# Designing a minibinder against a fibronectin type III domain

A tyrosine sits on a strand just before a two-glycine turn, with a tryptophan on the strand beyond. This patch belongs to our target, a fibronectin type III domain protein from [Eubacterium] siraeum CAG:80. All structures and outcomes here are computed, and none is measured.

Target sequence: MRIAGKTRIPNVAKFTGSAVSASAVKLDWSKNDKATGYVIEQYKGGRWTEIKAVDNDVTEITVEGLAKGTAYTFRIKSVKTVDGADKSSEYASVKVKTAE

Starting binder, 67 residues: EPPPPDMSPREAEDLFAFLIDSLGSNPTDEQYDNAVGIARGFPGLRRRFARRIRRHPRLRRRLEAAA

This is the structural model for those sequences.
Amino acid sequence: MRIAGKTRIPNVAKFTGSAVSASAVKLDWSKNDKATGYVIEQYKGGRWTEIKAVDNDVTEITVEGLAKGTAYTFRIKSVKTVDGADKSSEYASVKVKTAE
Amino acid sequence: EPPPPDMSPREAEDLFAFLIDSLGSNPTDEQYDNAVGIARGFPGLRRRFARRIRRHPRLRRRLEAAA
Repeated sequence: MRIAGKTRIPNVAKFTGSAVSASAVKLDWSKNDKATGYVIEQYKGGRWTEIKAVDNDVTEITVEGLAKGTAYTFRIKSVKTVDGADKSSEYASVKVKTAE
Repeated sequence: EPPPPDMSPREAEDLFAFLIDSLGSNPTDEQYDNAVGIARGFPGLRRRFARRIRRHPRLRRRLEAAA
């Protein structure tokens, strides 16, 4: 059954990550016209930690300060904030290893 | 019983494999913590990956300590 109304927003599409150096990863995704922004998290220390929150006109970031030849995992959700009420999509995730 | 991490069992298996196969010869504490965090939420992974875990004695010890 489809949920009627405007409480849901679409998931982020085409979330990808690529190593741009031994210390940096580029994350990029498709713009979600139903969102006001995005929240990006990194899996670290046994939990998901928010590393960046950006406006909807941002569709890529570079995560720096990473260790070489190392596996990292990121996830992203769309958010919509209207009059102090927050709505979120489900997460999309990527796995990426920095360059050696 | 604690709730599983915010991921499906298949996602957890794929991520755990990715993390332990990426440890290299001198892993950092953060790399160990990431692998342990997945295994805590998905107990079957220790058994499923027992052979690969055995290749990494420090990971094995940390998994035992966290159990």

The tyrosine is target Y43, the turn G45 and G46, and the tryptophan W48. The binder approaches with a loop (D6, M7), helix 1 (L15, F18) and helix 2 (Q31, N34, I38). Each trial mutates the running best, which begins as the starting design. Mutations always refer to the binder.

## Trial 1: F18W/I38T

Compared with the running best, F18W/I38T is predicted to enhance affinity. On helix 1, tryptophan keeps the phenylalanine's packing against target A71, K95 and V96, and its larger ring also reaches Y72. On helix 2, isoleucine packs on target Y43 and hydrogen-bonds to it through the backbone, whereas the small, polar threonine makes just a hydrogen bond. Either mutation could be responsible, and both are carried forward.

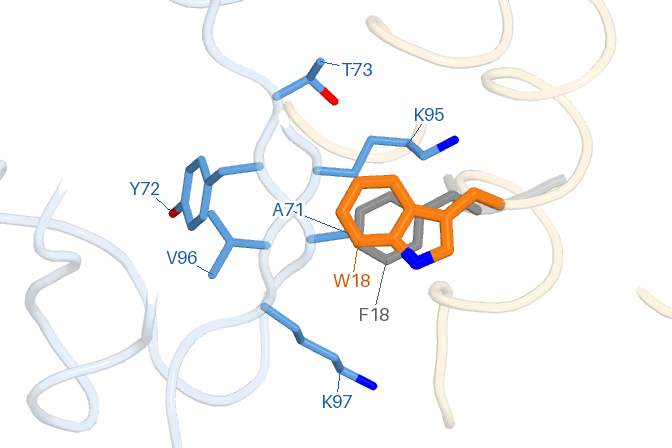
F18W near target A71, Y72, K95 and V96, with the old side chain gray, the new one orange and target residues blue. Dashes in these pictures mark polar contacts in a single prediction; the discussion ignores those that don't recur across predictions.

## Trial 2: N34P/G37L

With N34P/G37L, predicted binding deteriorates sharply, and the pair is dropped. Binder N34 normally packs on target Y43 and hydrogen-bonds to the G45 backbone, while binder G37 grazes the same turn. The variant has no reliable docked arrangement. Proline cannot donate that bond and tends to disrupt helices, and leucine may crowd the turn, but their effects cannot be separated.

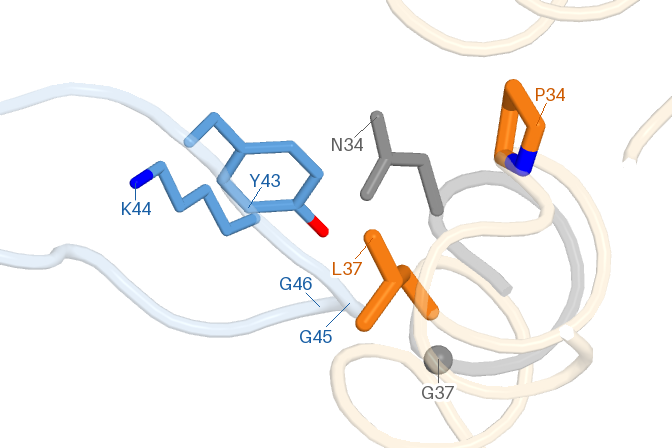
N34P/G37L laid onto the earlier pose, beside target Y43, K44, G45 and G46.

## Trial 3: D6N

From what the model says, D6N likely diminishes binding. The loop aspartate forms a salt bridge with target R75, packs against it, and makes backbone hydrogen bonds to R75 and W48. Neutral asparagine gives up R75 and settles against R47 and W48, while binder P5 leaves target Y43. Losing the charge may contribute, and D6 stays.

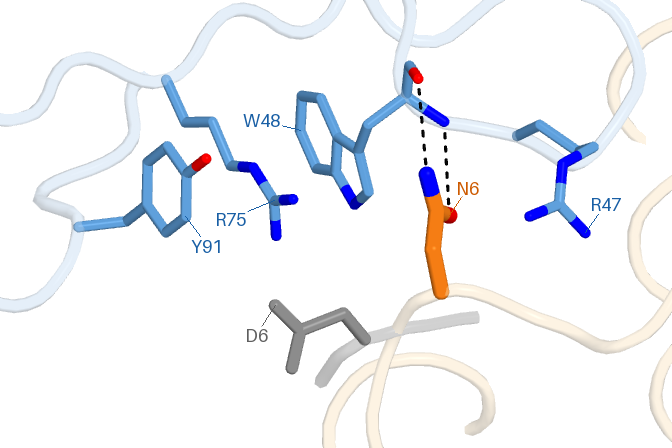
D6N with target R47, W48 and R75.

## Trial 4: D6E

D6E is predicted to reduce affinity relative to the running best. Glutamate keeps the salt bridge and packing with target R75, but both backbone hydrogen bonds disappear. Binder P5 also loses target Y43, and binder M7 loses W48. Charge alone is apparently insufficient, and the extra methylene may displace the loop. Aspartate is retained.

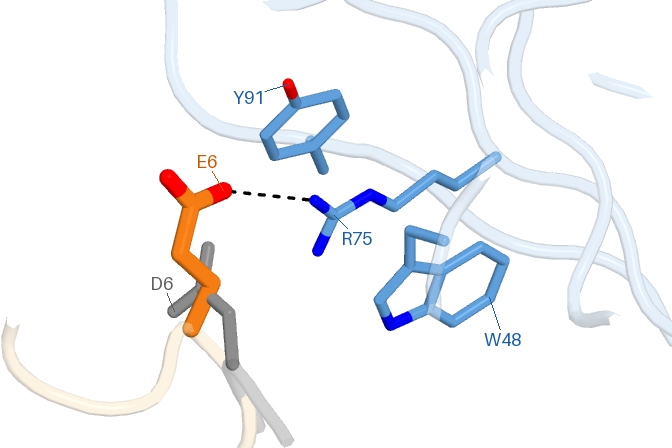
D6E with target W48 and R75.

## Trial 5: D33M/N34K

Modelled binding falls steeply with D33M/N34K, which is discarded. Binder D33 only brushes target G45 and G46, whereas N34 bonds to the G45 backbone and rests on Y43. No dependable pose emerges for the variant. A long, charged lysine may fit the turn poorly, though the methionine could share the blame.

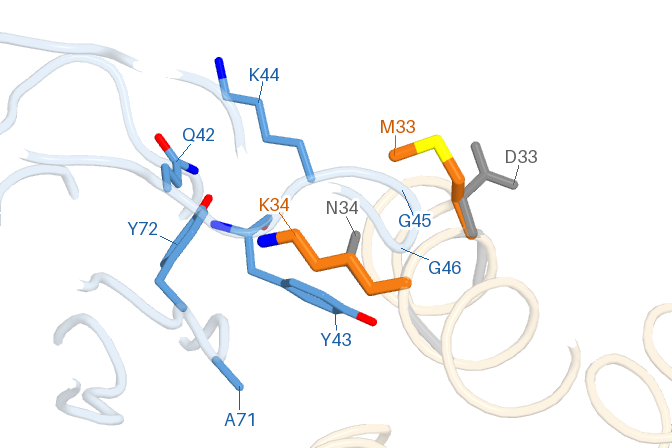
D33M/N34K laid onto the earlier pose, near target Y43, G45 and G46.

## Trial 6: L15I

The model suggests that L15I enhances binding, and it joins the running best. Both side chains pack on target Y43 and T73, but isoleucine trades K95 for W48. Branching closer to the backbone may direct its hydrophobic surface toward that aromatic ring. Elsewhere, binder D6 gains packing on W48, binder W18 swaps packing on target Y72 for a bond to its backbone, and binder P5 and N34 stop packing on Y43.

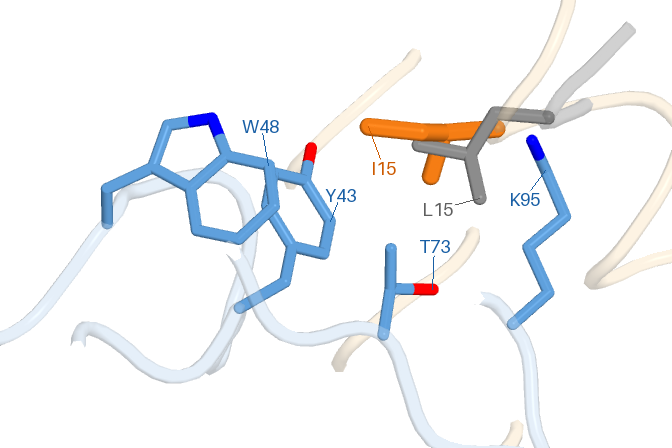
L15I among target Y43, W48, T73 and K95.

## Trial 7: D6G/N34R

Against the running best, D6G/N34R is predicted to reduce affinity greatly. Glycine removes the side chain lying against target W48 and may loosen the loop, while bulky arginine replaces the asparagine bonded to target G45. The model cannot place this binder with confidence, so the damage cannot be assigned to either site. Neither mutation is kept.

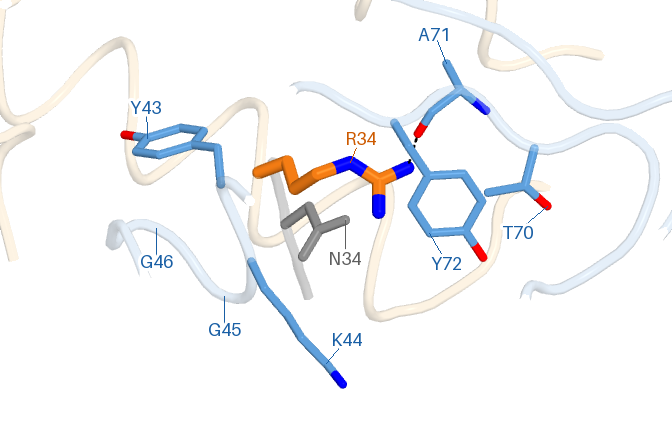
N34R near target Y43, K44, G45 and G46.

## Trial 8: M7Y/S22A

Predicted binding holds steady with M7Y/S22A. Like methionine, tyrosine packs on target Y43 and W48, and it adds hydrogen bonds to Y43 and the G46 backbone. Binder T38 gains packing on Y43, but binder D6 loses its W48 packing and its bond to R75, so gains and losses may cancel. Position 22 on helix 1 only skims target A71 and K97 as either residue. The running best is unchanged.

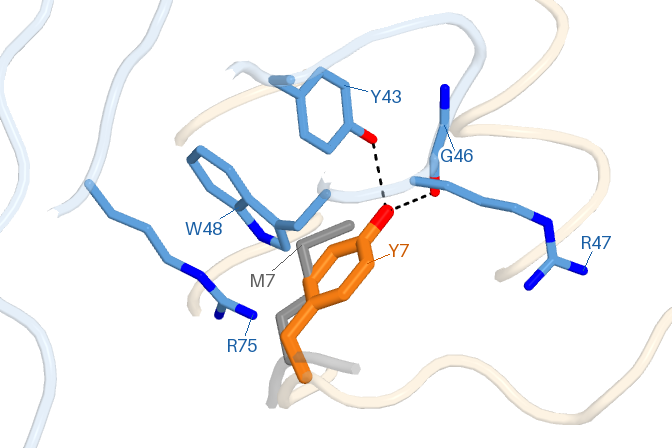
M7Y with target Y43, G46 and W48.

## Trial 9: E30Y

According to the model, E30Y likely strengthens binding, and it is carried forward. The glutamate on helix 2 offers only a hydrogen bond to target Y72. Tyrosine packs against K44, T70 and Y72 and hydrogen-bonds to Q42 and the Y43 backbone. Binder N34 also gains packing on Y43 and bonds to the Y43 and G46 backbones, although binder W18 loses its bond to Y72. A broad ring plausibly covers this surface better than a flexible acid.

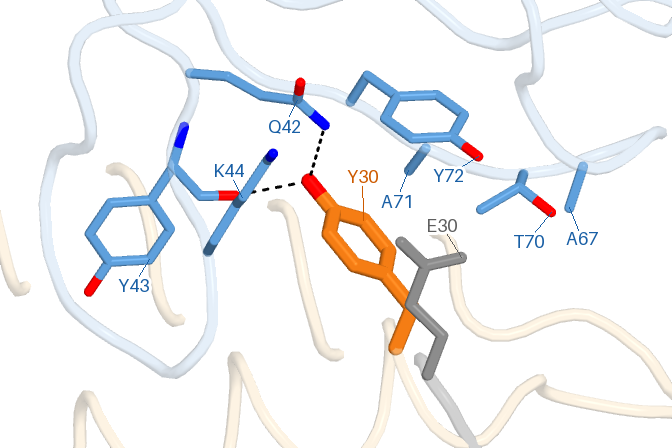
E30Y with target Q42, Y43, K44, T70 and Y72.

## Trial 10: I15M/Y30F

I15M/Y30F is expected to raise affinity over the running best, and both mutations are adopted. In the current pose, isoleucine touches target Y43 and W48, and the longer methionine adds T73. Phenylalanine gives up the tyrosine's two hydrogen bonds but keeps its packing on target K44, T70 and Y72. The hydroxyl therefore looks dispensable, although neither mutation can claim the gain alone.

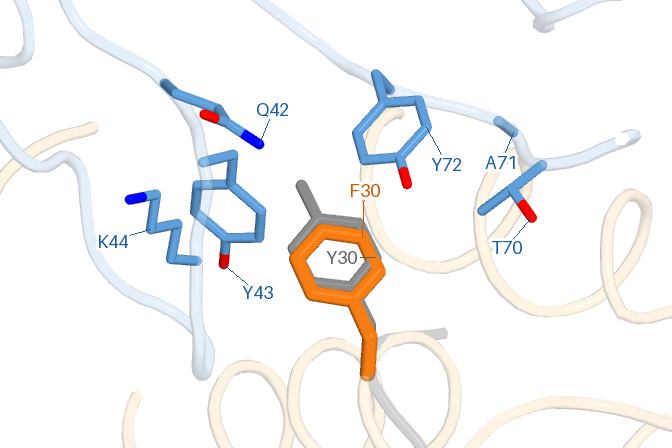
Y30F with target K44, T70 and Y72.

## Trial 11: F30I/Q31N

Computed binding worsens greatly with F30I/Q31N, so the pair is set aside. Of the ring's three target partners, isoleucine keeps only Y72, and the shorter asparagine nearly loses the glutamine's contact with T70. Binder D6 also leaves target W48. New bonds from binder N26 to the target K68 and G69 backbones, and packing of binder W18 on V96, apparently cannot compensate.

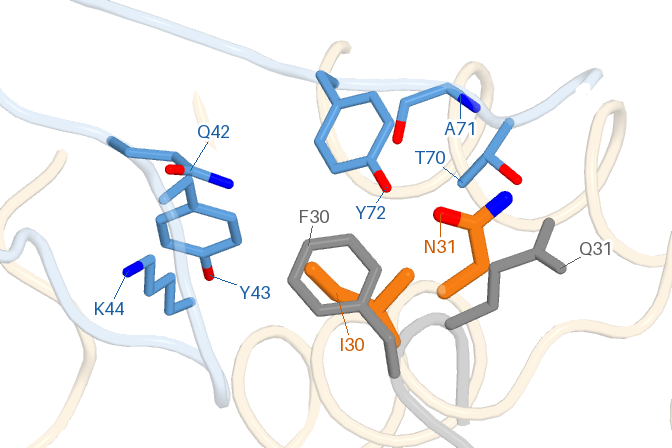
F30I/Q31N near target K44, T70, A71 and Y72.

## Trial 12: W18F

In the model, W18F likely has little effect on binding. Phenylalanine keeps the packing on target A71 and K95 and loses the tryptophan's hydrogen bond to T73. This isolated reversal suggests that, in the present design, either ring serves and the bond adds little. W18 stays.

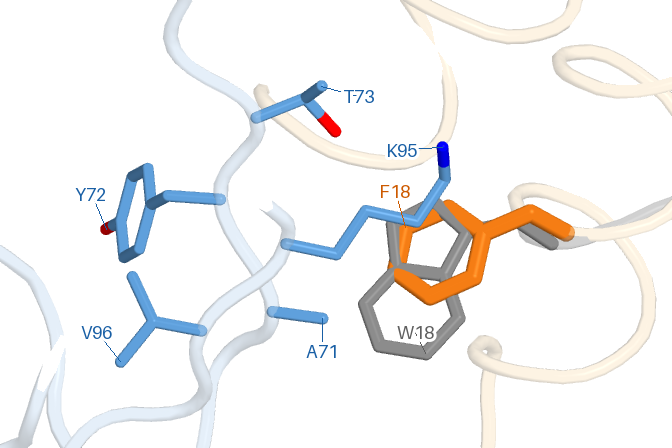
W18F with target A71, T73 and K95.

## Trial 13: T38L

Relative to the running best, T38L is predicted to lower affinity and is not kept. Leucine still hydrogen-bonds to target Y43, necessarily through its backbone. Binder D6 shifts from target W48 toward R75, binder P5 meets Y43 and G46, and binder W18 loses its bond to T73. Leucine's shape may unsettle the fit, but the local contacts do not explain the loss.

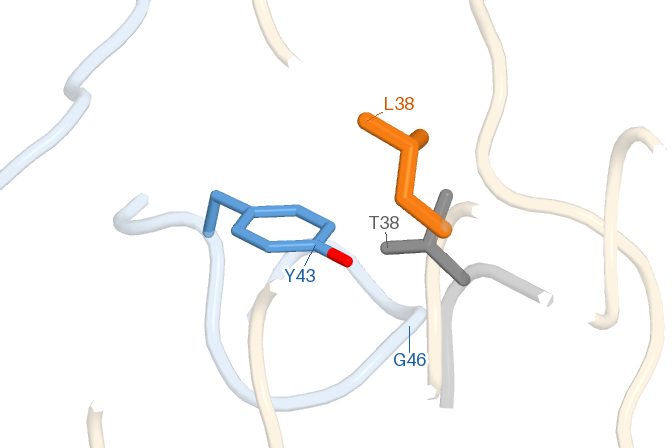
T38L beside target Y43 and G46.

## Trial 14: L19V/F30M

Predicted binding drops markedly with L19V/F30M, and both mutations are rejected. On helix 1, leucine has only a glancing contact with target Y43, and valine has no consistent partner. Methionine at 30 keeps target Y72 but loses K44 and T70, just as isoleucine does. This points to the missing ring, although both of these trials include a second mutation.

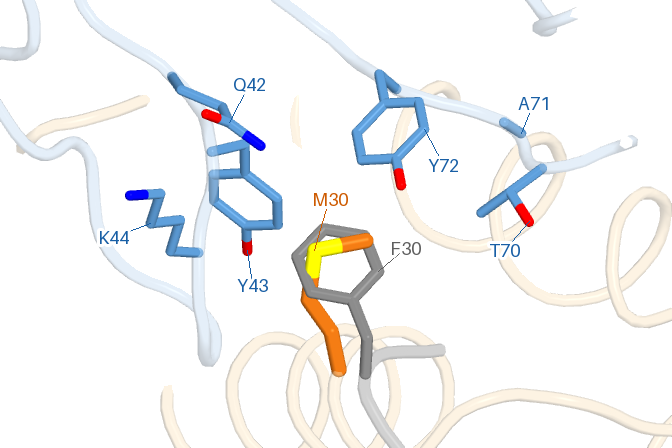
F30M with target K44, T70 and Y72.

## Trial 15: N34W

The model indicates that N34W weakens binding severely, so N34 remains. By now the asparagine bonds to the backbones of target Y43, G45 and G46 and packs on Y43 and K44. With tryptophan, no trustworthy pose is found. This mutation isolates the position, suggesting that a compact amide suits the turn's exposed backbone in a way a large ring cannot.

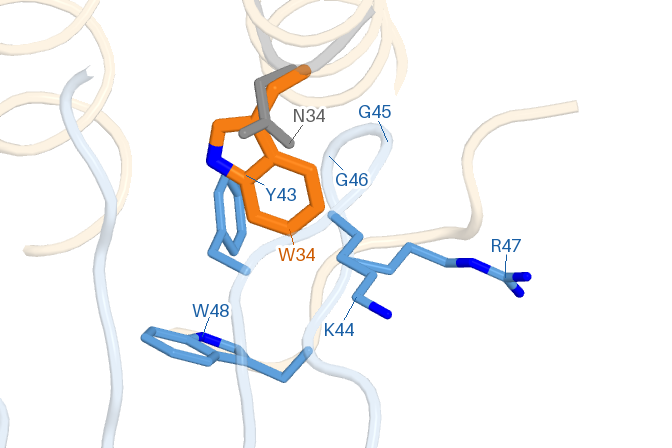
N34W laid onto the earlier pose, beside target Y43, K44, G45 and G46.

## Trial 16: S25A/T38I

S25A/T38I is predicted to preserve affinity and is not adopted. Loop position 25 has no lasting target contact as either residue. Isoleucine packs on target Y43 and bonds to it through the backbone, replacing the threonine's hydrogen bond, while binder D6 and M15 lose packing on target W48. Threonine and isoleucine both branch at the beta carbon, unlike leucine, so shape may matter more here than polarity.

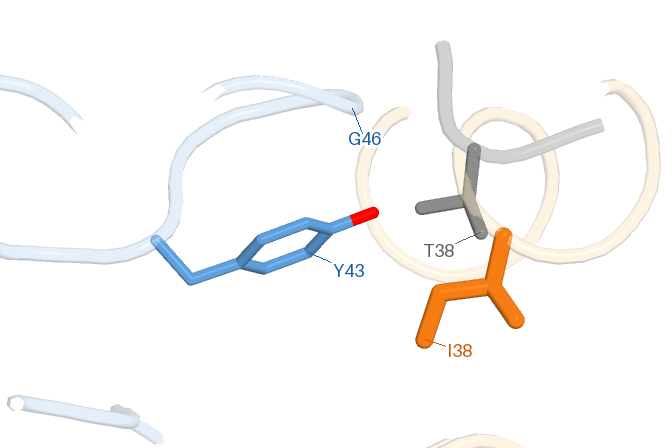
T38I beside target Y43 and G46.

## The overall best design

The best design comes from trial 10 and differs from the start by L15M/F18W/E30F/I38T. It is predicted to bind far better than the starting design, with a confidently modelled interface.

Final sequence: EPPPPDMSPREAEDMFAWLIDSLGSNPTDFQYDNAVGTARGFPGLRRRFARRIRRHPRLRRRLEAAA

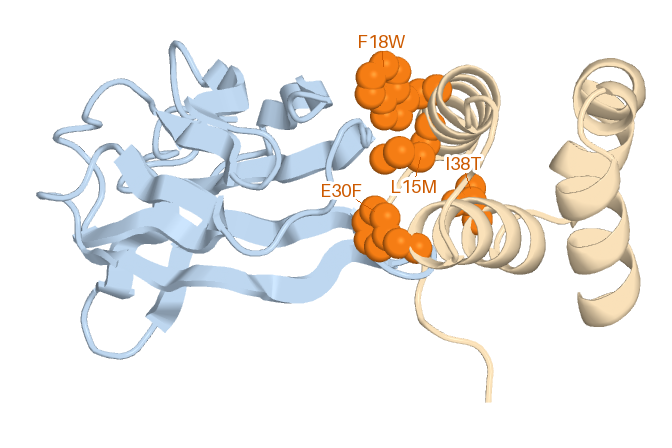
The final complex, with the target pale blue, the binder pale orange and side chains that differ from the start as orange spheres.

## What this target wants

The predictions favor a binder that surrounds target Y43 and complements the neighboring turn. On helix 2, they favor asparagine at 34 for the turn's backbone and an aromatic ring at 30 over target K44, T70 and Y72, with Q31 alongside. Position 38 accepts threonine or isoleucine.

On helix 1, they favor a hydrophobic side chain at 15 that reaches target Y43, W48 and T73, as methionine does, and either tryptophan or phenylalanine at 18 against A71 and K95. In the loop, aspartate at 6 is preferred near target W48 and R75, although the final pose shows no salt bridge. Methionine or tyrosine appears acceptable at 7.

The predictions argue against asparagine or glutamate at 6, leucine at 38 and, from paired mutations only, aliphatic replacements for the ring at 30. Above all, they discourage replacing N34, since every variant that does so loses a reliable pose.